Side-chain swaps in a minibinder against a PadR transcription regulator

The site on this target, a transcription regulator PadR N-terminal domain-containing protein, posed a problem of mixed chemistry. Aromatic and aliphatic side chains shared the surface with acidic and basic ones across helices, loops and strands, so a binder had to cover nonpolar patches without burying charges that lacked a partner. All structures and changes in binding described here came from a model's predictions for each variant, and none was measured.

The target sequence was: MNTQFRKGVIEMCVLALIERKDMYGYEIVQSIAYYTEINEGTVYPILRRLTQEEYFVTYLKESTVGPARKYYHMTEKGKGYLGSLKADWDDFSKMVNEILRGEVVE

The starting design was a helical minibinder of 94 residues: SIDKAIEALKKWAGINITKDDLLEVLQAYENGDPELDADERAFLQRQIQKKRAEGGPDLTLEEVAQAMEKDIIAELKPIKDFFDSLIKILQALQ

Structure prediction before any mutation:
């Protein structure tokens, strides 16, 4: 169990993007690059892992202006996972804000 | 508690992509895996070309994967450093 991959904030961002709509790989790369300096070299391996964990399913979609592209669709398992990550983030953020404002933790 | 906050931060600071994961996809590329799309194949081709330009034309796929892993670690380092700094602040409160 402790040998499993650790969760990351970039992983949560990828899930959140795809929750809104199905997206193809390069589209996701561009969206992450808008907010960070994280590039395709990190994003594609994250997508592959999340799909192996069955948080996404994929399908090929033909395009009139380029090659067929692999789209990612969030599964119900993926929605549940993202929900738990958001809850953990909210709990973490609340704790940090209480400490930063001088409030007692506990 | 502060200890629970520290453990949560360690989860969020983690790097979770391994050399073996990268090697597997590089091998899939070399084997013509039809589940890779055109964008993925172009990315992998560029990575192999880049790493061989930097480290020599005879780099194995395992050596390419190792170089890619190093790049990923470097890209995630600012996020990790941010969370490590928060951990230090919380530890100072104990």
């Amino acid at each position: 169990m402790n040998t499993q991959f650790r969760k990351g904030v970039i992983e949560m961002c990828v899930l959140a993007l795809i929750e809104r709509k199905d997206m193809y790989g390069y589209e996701i790369v561009q969206s992450i690059a808008y907010y960070t300096e994280i590039n395709e070299g990190t994003v594609y391996p994250i997508l592959r892992r999340l799909t192996q964990e069955e948080y996404f399913v994929t399908y090929l979609k033909e395009s009139t202006v380029g090659p067929a592209r692999k789209y990612y669709h969030m599964t119900e398992k993926g929605k549940g996972y993202l929900g738990s990550l958001k809850a953990d983030w909210d709990d973490f953020s609340k704790m940090v804000n209480e400490i930063l404002r001088g409030e007692v933790v506990e | 508690s502060i200890d629970k906050a520290i453990e949560a931060l360690k989860k969020w600071a983690g790097i979770n992509i391994t050399k073996d994961d990268l090697l597997e996809v590089l091998q899939a590329y070399e084997n013509g895996d039809p589940e890779l799309d055109a964008d993925e194949r172009a990315f992998l081709q560029r990575q192999i070309q880049k790493k061989r330009a930097e480290g020599g034309p005879d780099l194995t796929l395992e050596e390419v994967a190792q170089a890619m892993e190093k790049d990923i670690i470097a890209e995630l380092k600012p996020i990790k450093d941010f969370f490590d700094s928060l951990i230090k602040i919380l530890q100072a409160l104990q």

Each variant was built on the best design so far, called the reference, and compared with it. Swaps were carried forward only when a variant became the new reference.

The variant combining Lys10 to Leu, Asn16 to His and Leu93 to Asp showed a loss in predicted affinity. In the reference, binder Lys10 had grazed target Arg6, Asn16 had rested on Phe5 with a backbone hydrogen bond to Arg49, and Leu93 had lain against Ile99. The variant could not be placed reliably on the target. A carboxylate beside nonpolar Ile99 was a plausible cost, but the three swaps could not be separated.

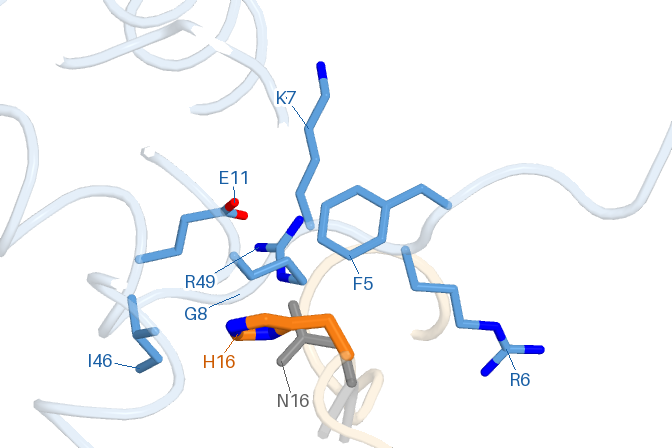
Binder Asn16 to His, with the old side chain gray, the new one orange and target residues including Phe5, Arg6 and Arg49 blue. These views use one predicted model apiece and draw its polar contacts as dashes; the text counts only contacts that most of the models share.

For the Asp37 to Glu variant, the modelled strength of binding shrank. Asp37, in a binder loop, had sat against target Lys70 and hydrogen bonded to its backbone, whereas glutamate gave no dependable complex. Since the charge was unchanged, the loop probably needed the shorter reach of aspartate.

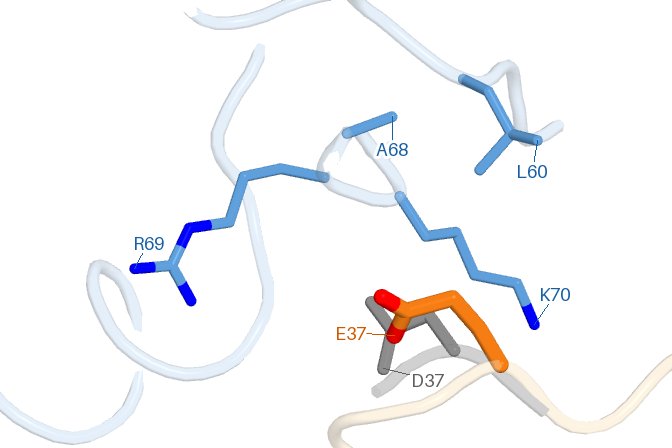
Binder Asp37 to Glu, beside target Leu60, Ala68, Arg69 and Lys70.

The binder bearing Glu75 to Asn outperformed the reference in the prediction and replaced it. From the fourth helix, glutamate had touched target Ile38 and hydrogen bonded to Asn39 and Thr42. Asparagine kept Ile38, Thr42 and the Asn39 backbone, trading the bond to the Asn39 side chain for one to the Glu37 backbone. Binder Ile79 also came against Ile38. Removing a negative charge near target Glu37 and Glu40 may have been what helped.

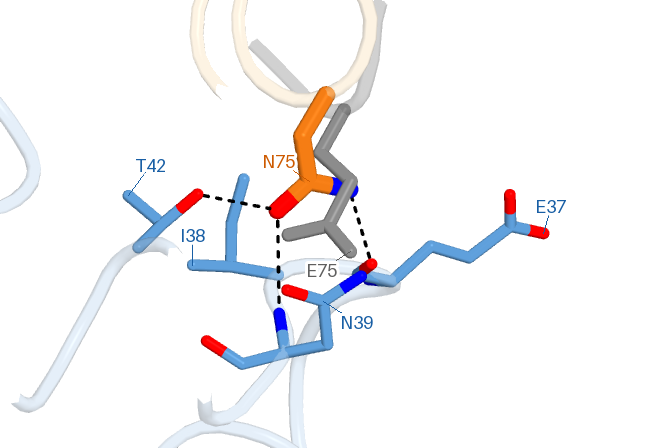
Binder Glu75 to Asn, with target Glu37, Ile38, Asn39 and Thr42.

Swapping Glu24 to Tyr, Arg46 to His and Leu86 to Val together brought a large loss in computed affinity. Binder Glu24 had formed a salt bridge with target Arg48 and a hydrogen bond with Gln52, Arg46 had paired with target Glu40, and Leu86 had only brushed Phe92. No trustworthy bound arrangement emerged. Giving up both ion pairs was a likely cause, though no single swap could be blamed.

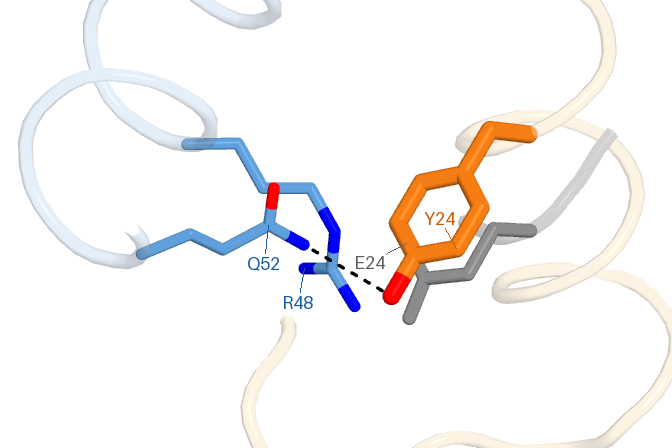
Binder Glu24 to Tyr, near target Arg48 and Gln52.

With Trp12 to Phe, Ile17 to Gln and Glu24 to Tyr, predicted binding weakened sharply, and the binder's position became uncertain. Trp12, on the first helix, had lain against target Asp88, Trp89 and Phe92 and shared a backbone hydrogen bond with Val9, while binder Ile17 had covered Pro45 and Ile46. A smaller ring, a polar group on a nonpolar patch and the loss of the acid facing target Arg48 could each have contributed.

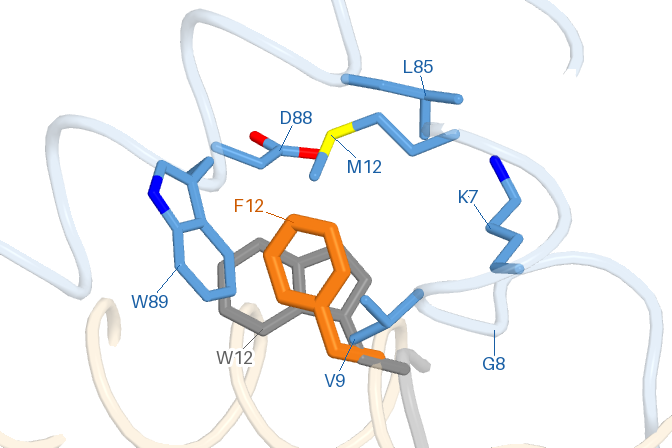
Binder Trp12 to Phe, among target residues including Val9, Met12, Asp88 and Trp89.

The binder carrying Ile2 to Val was predicted to perform like the reference. Neither side chain held a consistent contact with the target from the start of the first helix, so trimming a carbon presumably mattered little. Binder Glu40 lost its contact with target Tyr44 at no evident cost.

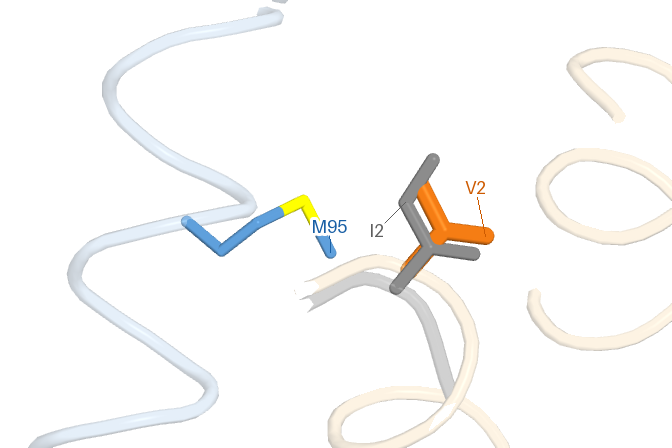
Binder Ile2 to Val, shown with target Met95.

The variant with Asp21 to Glu, Glu24 to Lys and Arg46 to Met lost affinity in the model. Binder Glu21 preserved the salt bridge to target Arg49, but Lys24 and Met46 found no lasting partners, which removed the links to target Arg48, Gln52 and Glu40. New contacts from binder Phe83 to Phe92 and from Leu90 to Ile99 did not compensate. The contacts pointed toward positions 24 and 46, although neither was changed alone.

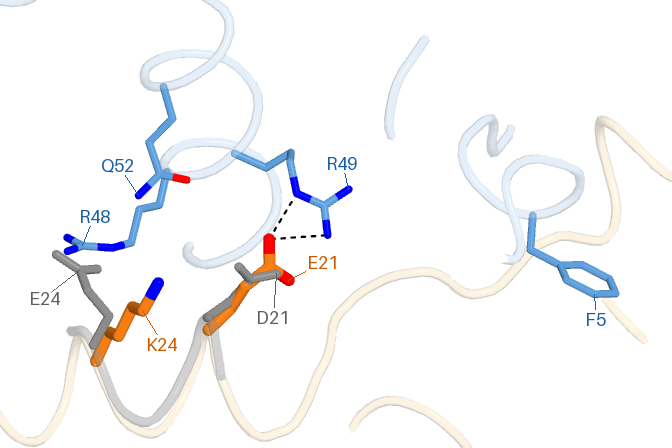
Binder Asp21 to Glu and Glu24 to Lys, with target Phe5, Arg48, Arg49 and Gln52.

For Ile17 to Thr, the expected strength of binding fell. Isoleucine had reached from its binder loop to both Pro45 and Ile46 on the target, and threonine reached only Pro45. The smaller, more polar side chain apparently covered this hydrophobic patch less well.

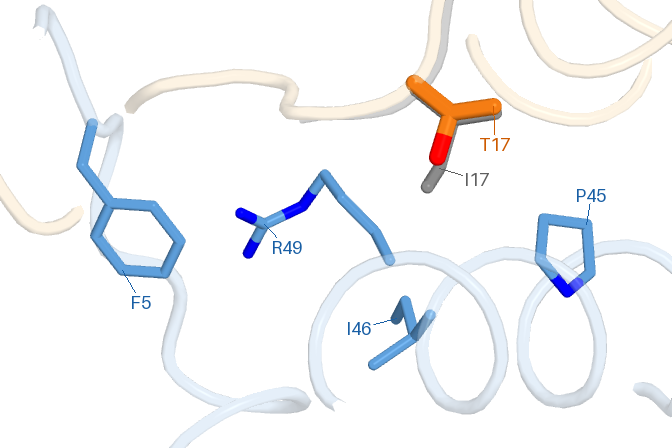
Binder Ile17 to Thr, beside target Phe5, Pro45, Ile46 and Arg49.

The binder bearing Asp33 to Gly roughly matched the reference in predicted binding. This loop position engaged the target in neither form, which probably explained its tolerance. Elsewhere, binder Ile17 picked up target Arg49 and binder Asn16 let go of Arg6.

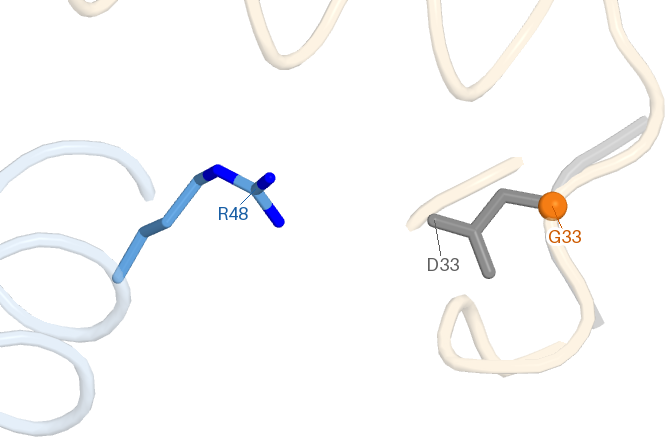
Binder Asp33 to Gly, shown with target Arg48.

Asn75 to Gln produced no clear change in computed affinity. Glutamine gave up the bond to the target Glu37 backbone and made the same contacts with Ile38, Asn39 and Thr42 as the original glutamate. Since the two amides did about equally well, the earlier gain seemed to come from removing the charge more than from chain length or that particular bond. Asn75 stayed.

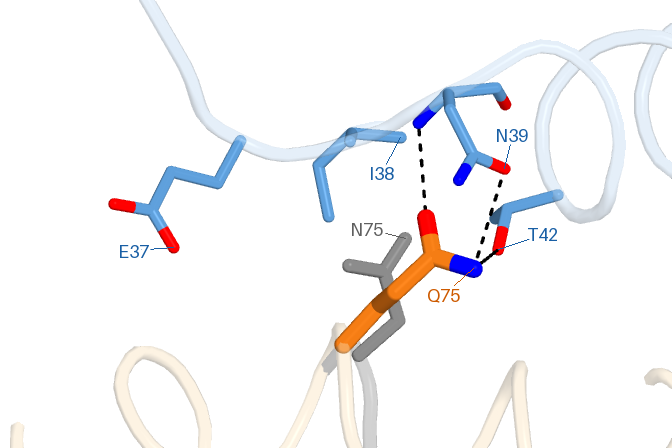
Binder Asn75 to Gln, with target Glu37, Ile38, Asn39 and Thr42.

For the Val25 to Tyr variant, predicted binding grew much stronger, and it became the reference. Valine, on the second helix, had met only target Arg48. Tyrosine spread across Tyr44, Pro45 and Arg48, and binder Phe43 gained a contact with Pro45 as well. The broad ring probably filled space along this target helix that valine had left open, offering a flat face suited to proline and arginine.

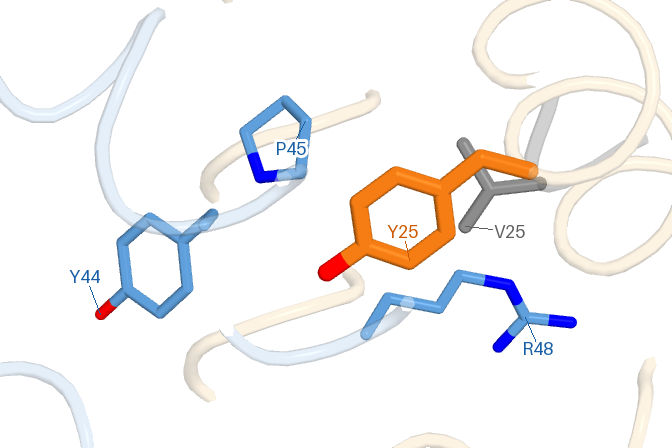
Binder Val25 to Tyr, beside target Tyr44, Pro45 and Arg48.

The binder with Lys11 to Glu performed like the new reference in the model. Lysine had barely reached target Lys7 from the first helix, whereas glutamate lay against it and formed a salt bridge. Ion pairs between flexible side chains often repay little more than the cost of shedding water, which may have been the case here.

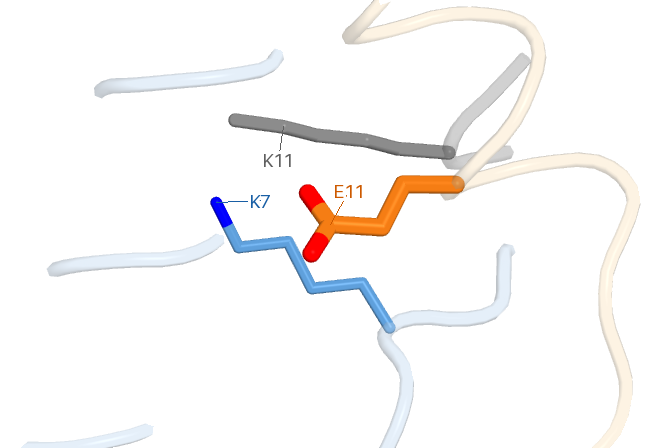
Binder Lys11 to Glu, near target Lys7.

Phe83 to Leu left predicted affinity about where it was. The ring, on the binder's fourth helix, had rested against target Val9 and Trp89, while leucine only skimmed Val9. The contacts did not explain why this thinner packing was tolerated.

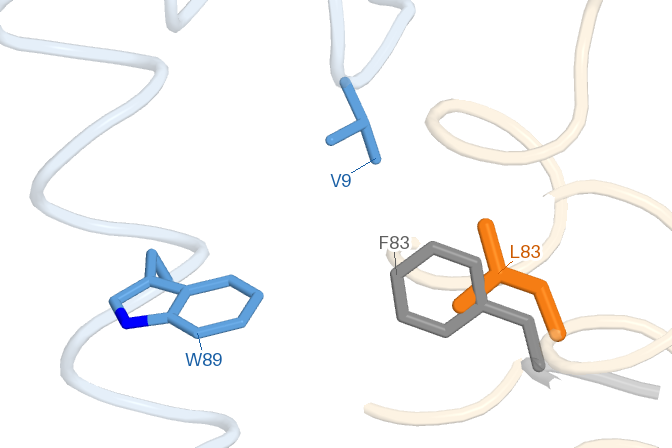
Binder Phe83 to Leu, with target Val9 and Trp89.

With Asp21 to Ala, modelled binding weakened. Aspartate, on the second helix, had leaned on target Arg49 and formed a salt bridge with it, and alanine did neither. Binder Asn16 also lost its contact with target Arg6 and its hydrogen bond to target Glu11. The ion pair may therefore have steadied the neighbouring loop as well as contributing directly.

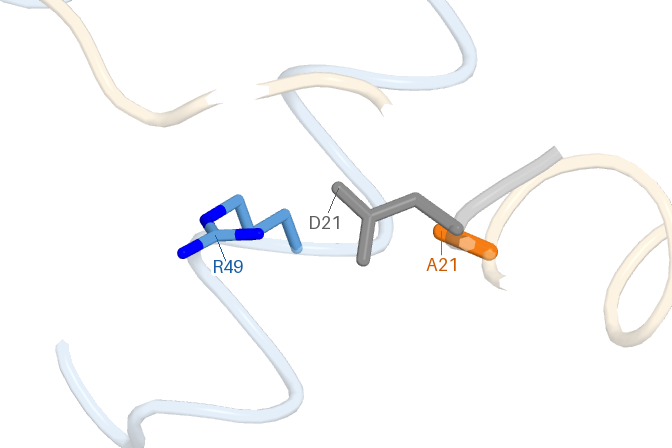
Binder Asp21 to Ala, near target Arg49.

The binder bearing Asp37 to Ile was predicted to underperform the reference. Isoleucine made nonpolar contact with target Leu60 and Lys70, but its side chain could not hydrogen bond to the Lys70 backbone. Binder Asp39 meanwhile left its salt bridge with Arg69 for hydrogen bonds to target Tyr44 and the backbone of Gly25 and Tyr26. Taken with the glutamate result, this suggested that position 37 needed a short hydrogen bond acceptor more than extra bulk.

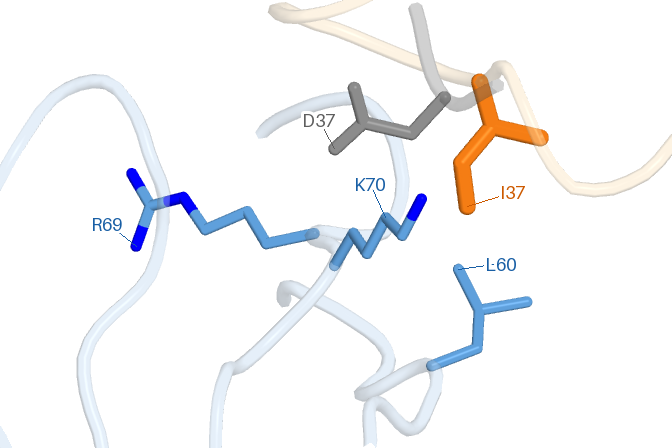
Binder Asp37 to Ile, beside target Leu60, Arg69 and Lys70.

The Glu35 to Tyr variant showed essentially no change in expected affinity. This loop residue bonded to target Lys70 through its own backbone both before and after, so its side chain probably mattered little. An added contact between binder Leu86 and target Phe92 brought no evident benefit.

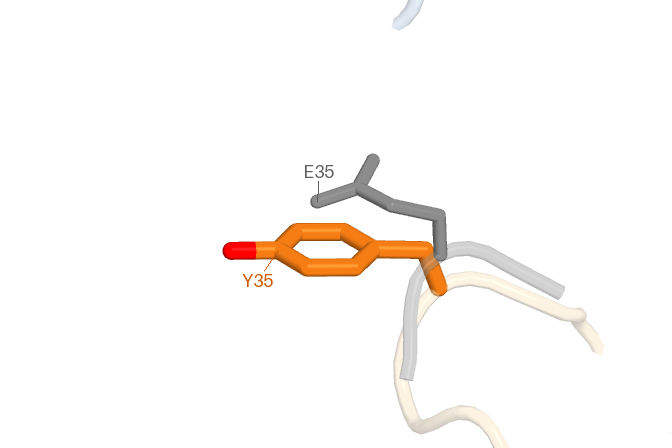
Binder Glu35 to Tyr, with no target residue close enough to be drawn.

For Asn16 to Gly, the predicted strength of binding persisted. Asparagine had touched target Phe5 and Arg6 and hydrogen bonded to target Glu11 and, through its backbone, Arg49. Glycine kept only glancing contact with Phe5, Arg6 and Arg49. The contacts did not account for the result, though glycine's backbone freedom may have suited the loop.

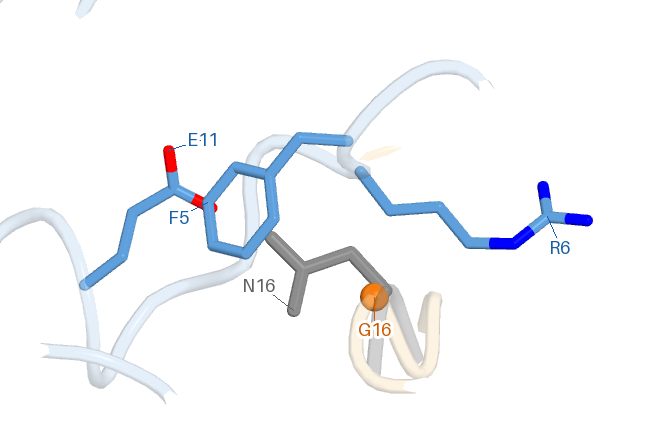
Binder Asn16 to Gly, with target Phe5, Arg6 and Glu11.

The binder combining Ala8 to Gln, Leu9 to Ala and Lys11 to Glu outperformed the reference in the prediction and took its place. On the first helix, Gln8 reached target Phe92 where alanine had made no regular contact, Ala9 still touched Phe92 as leucine had, and Glu11 paired with target Lys7. Binder Ser1, Ile2 and Phe83 gained contacts with target Glu106, Ile99 and Phe92 respectively, while Ile79 lost Ile38. Because Lys11 to Glu alone had changed little, the gain probably required one or both of the other swaps, perhaps by letting the helix settle differently against Phe92.

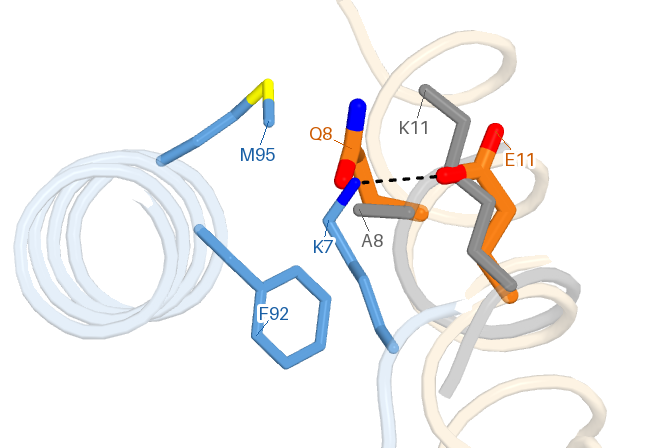
Binder Lys11 to Glu and Ala8 to Gln, with target Lys7, Phe92 and Met95.

That variant ranked highest overall, with a confidently modelled interface and predicted binding far better than the start. It carried Gln8, Ala9, Glu11, Tyr25 and Asn75, and its sequence was: SIDKAIEQAKEWAGINITKDDLLEYLQAYENGDPELDADERAFLQRQIQKKRAEGGPDLTLEEVAQAMEKDIIANLKPIKDFFDSLIKILQALQ

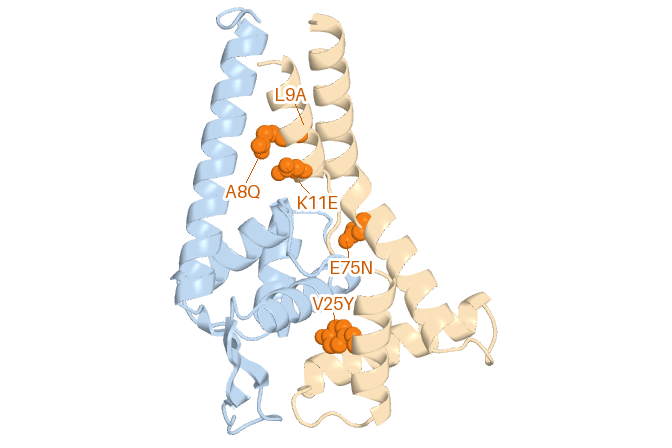
The whole final complex, with the target pale blue, the binder pale orange and the side chains that differ from the start as orange spheres.

The predictions favored a binder that covered the target helix around Tyr44, Pro45 and Ile46, with tyrosine at position 25 and a hydrophobic side chain such as isoleucine at 17. Around that patch they favored an acid at 21 for target Arg49, aspartate at 37 for the Lys70 backbone, and a neutral amide at 75 for Asn39 and Thr42. Gln8, Ala9 and Glu11 were favored as a set. Binder Trp12, set among target Val9, Met12 and Trp89, looked worth keeping, as did Glu24 and Arg46 opposite target Arg48 and Glu40, although that evidence came only from combined swaps.

Binder positions 2, 16, 33, 35 and 83 tolerated the single swaps tried there. The changes to avoid, on these predictions, were a small polar residue at 17, removal of the acid at 21, a longer or nonpolar side chain at 37, and a return to negative charge at 75.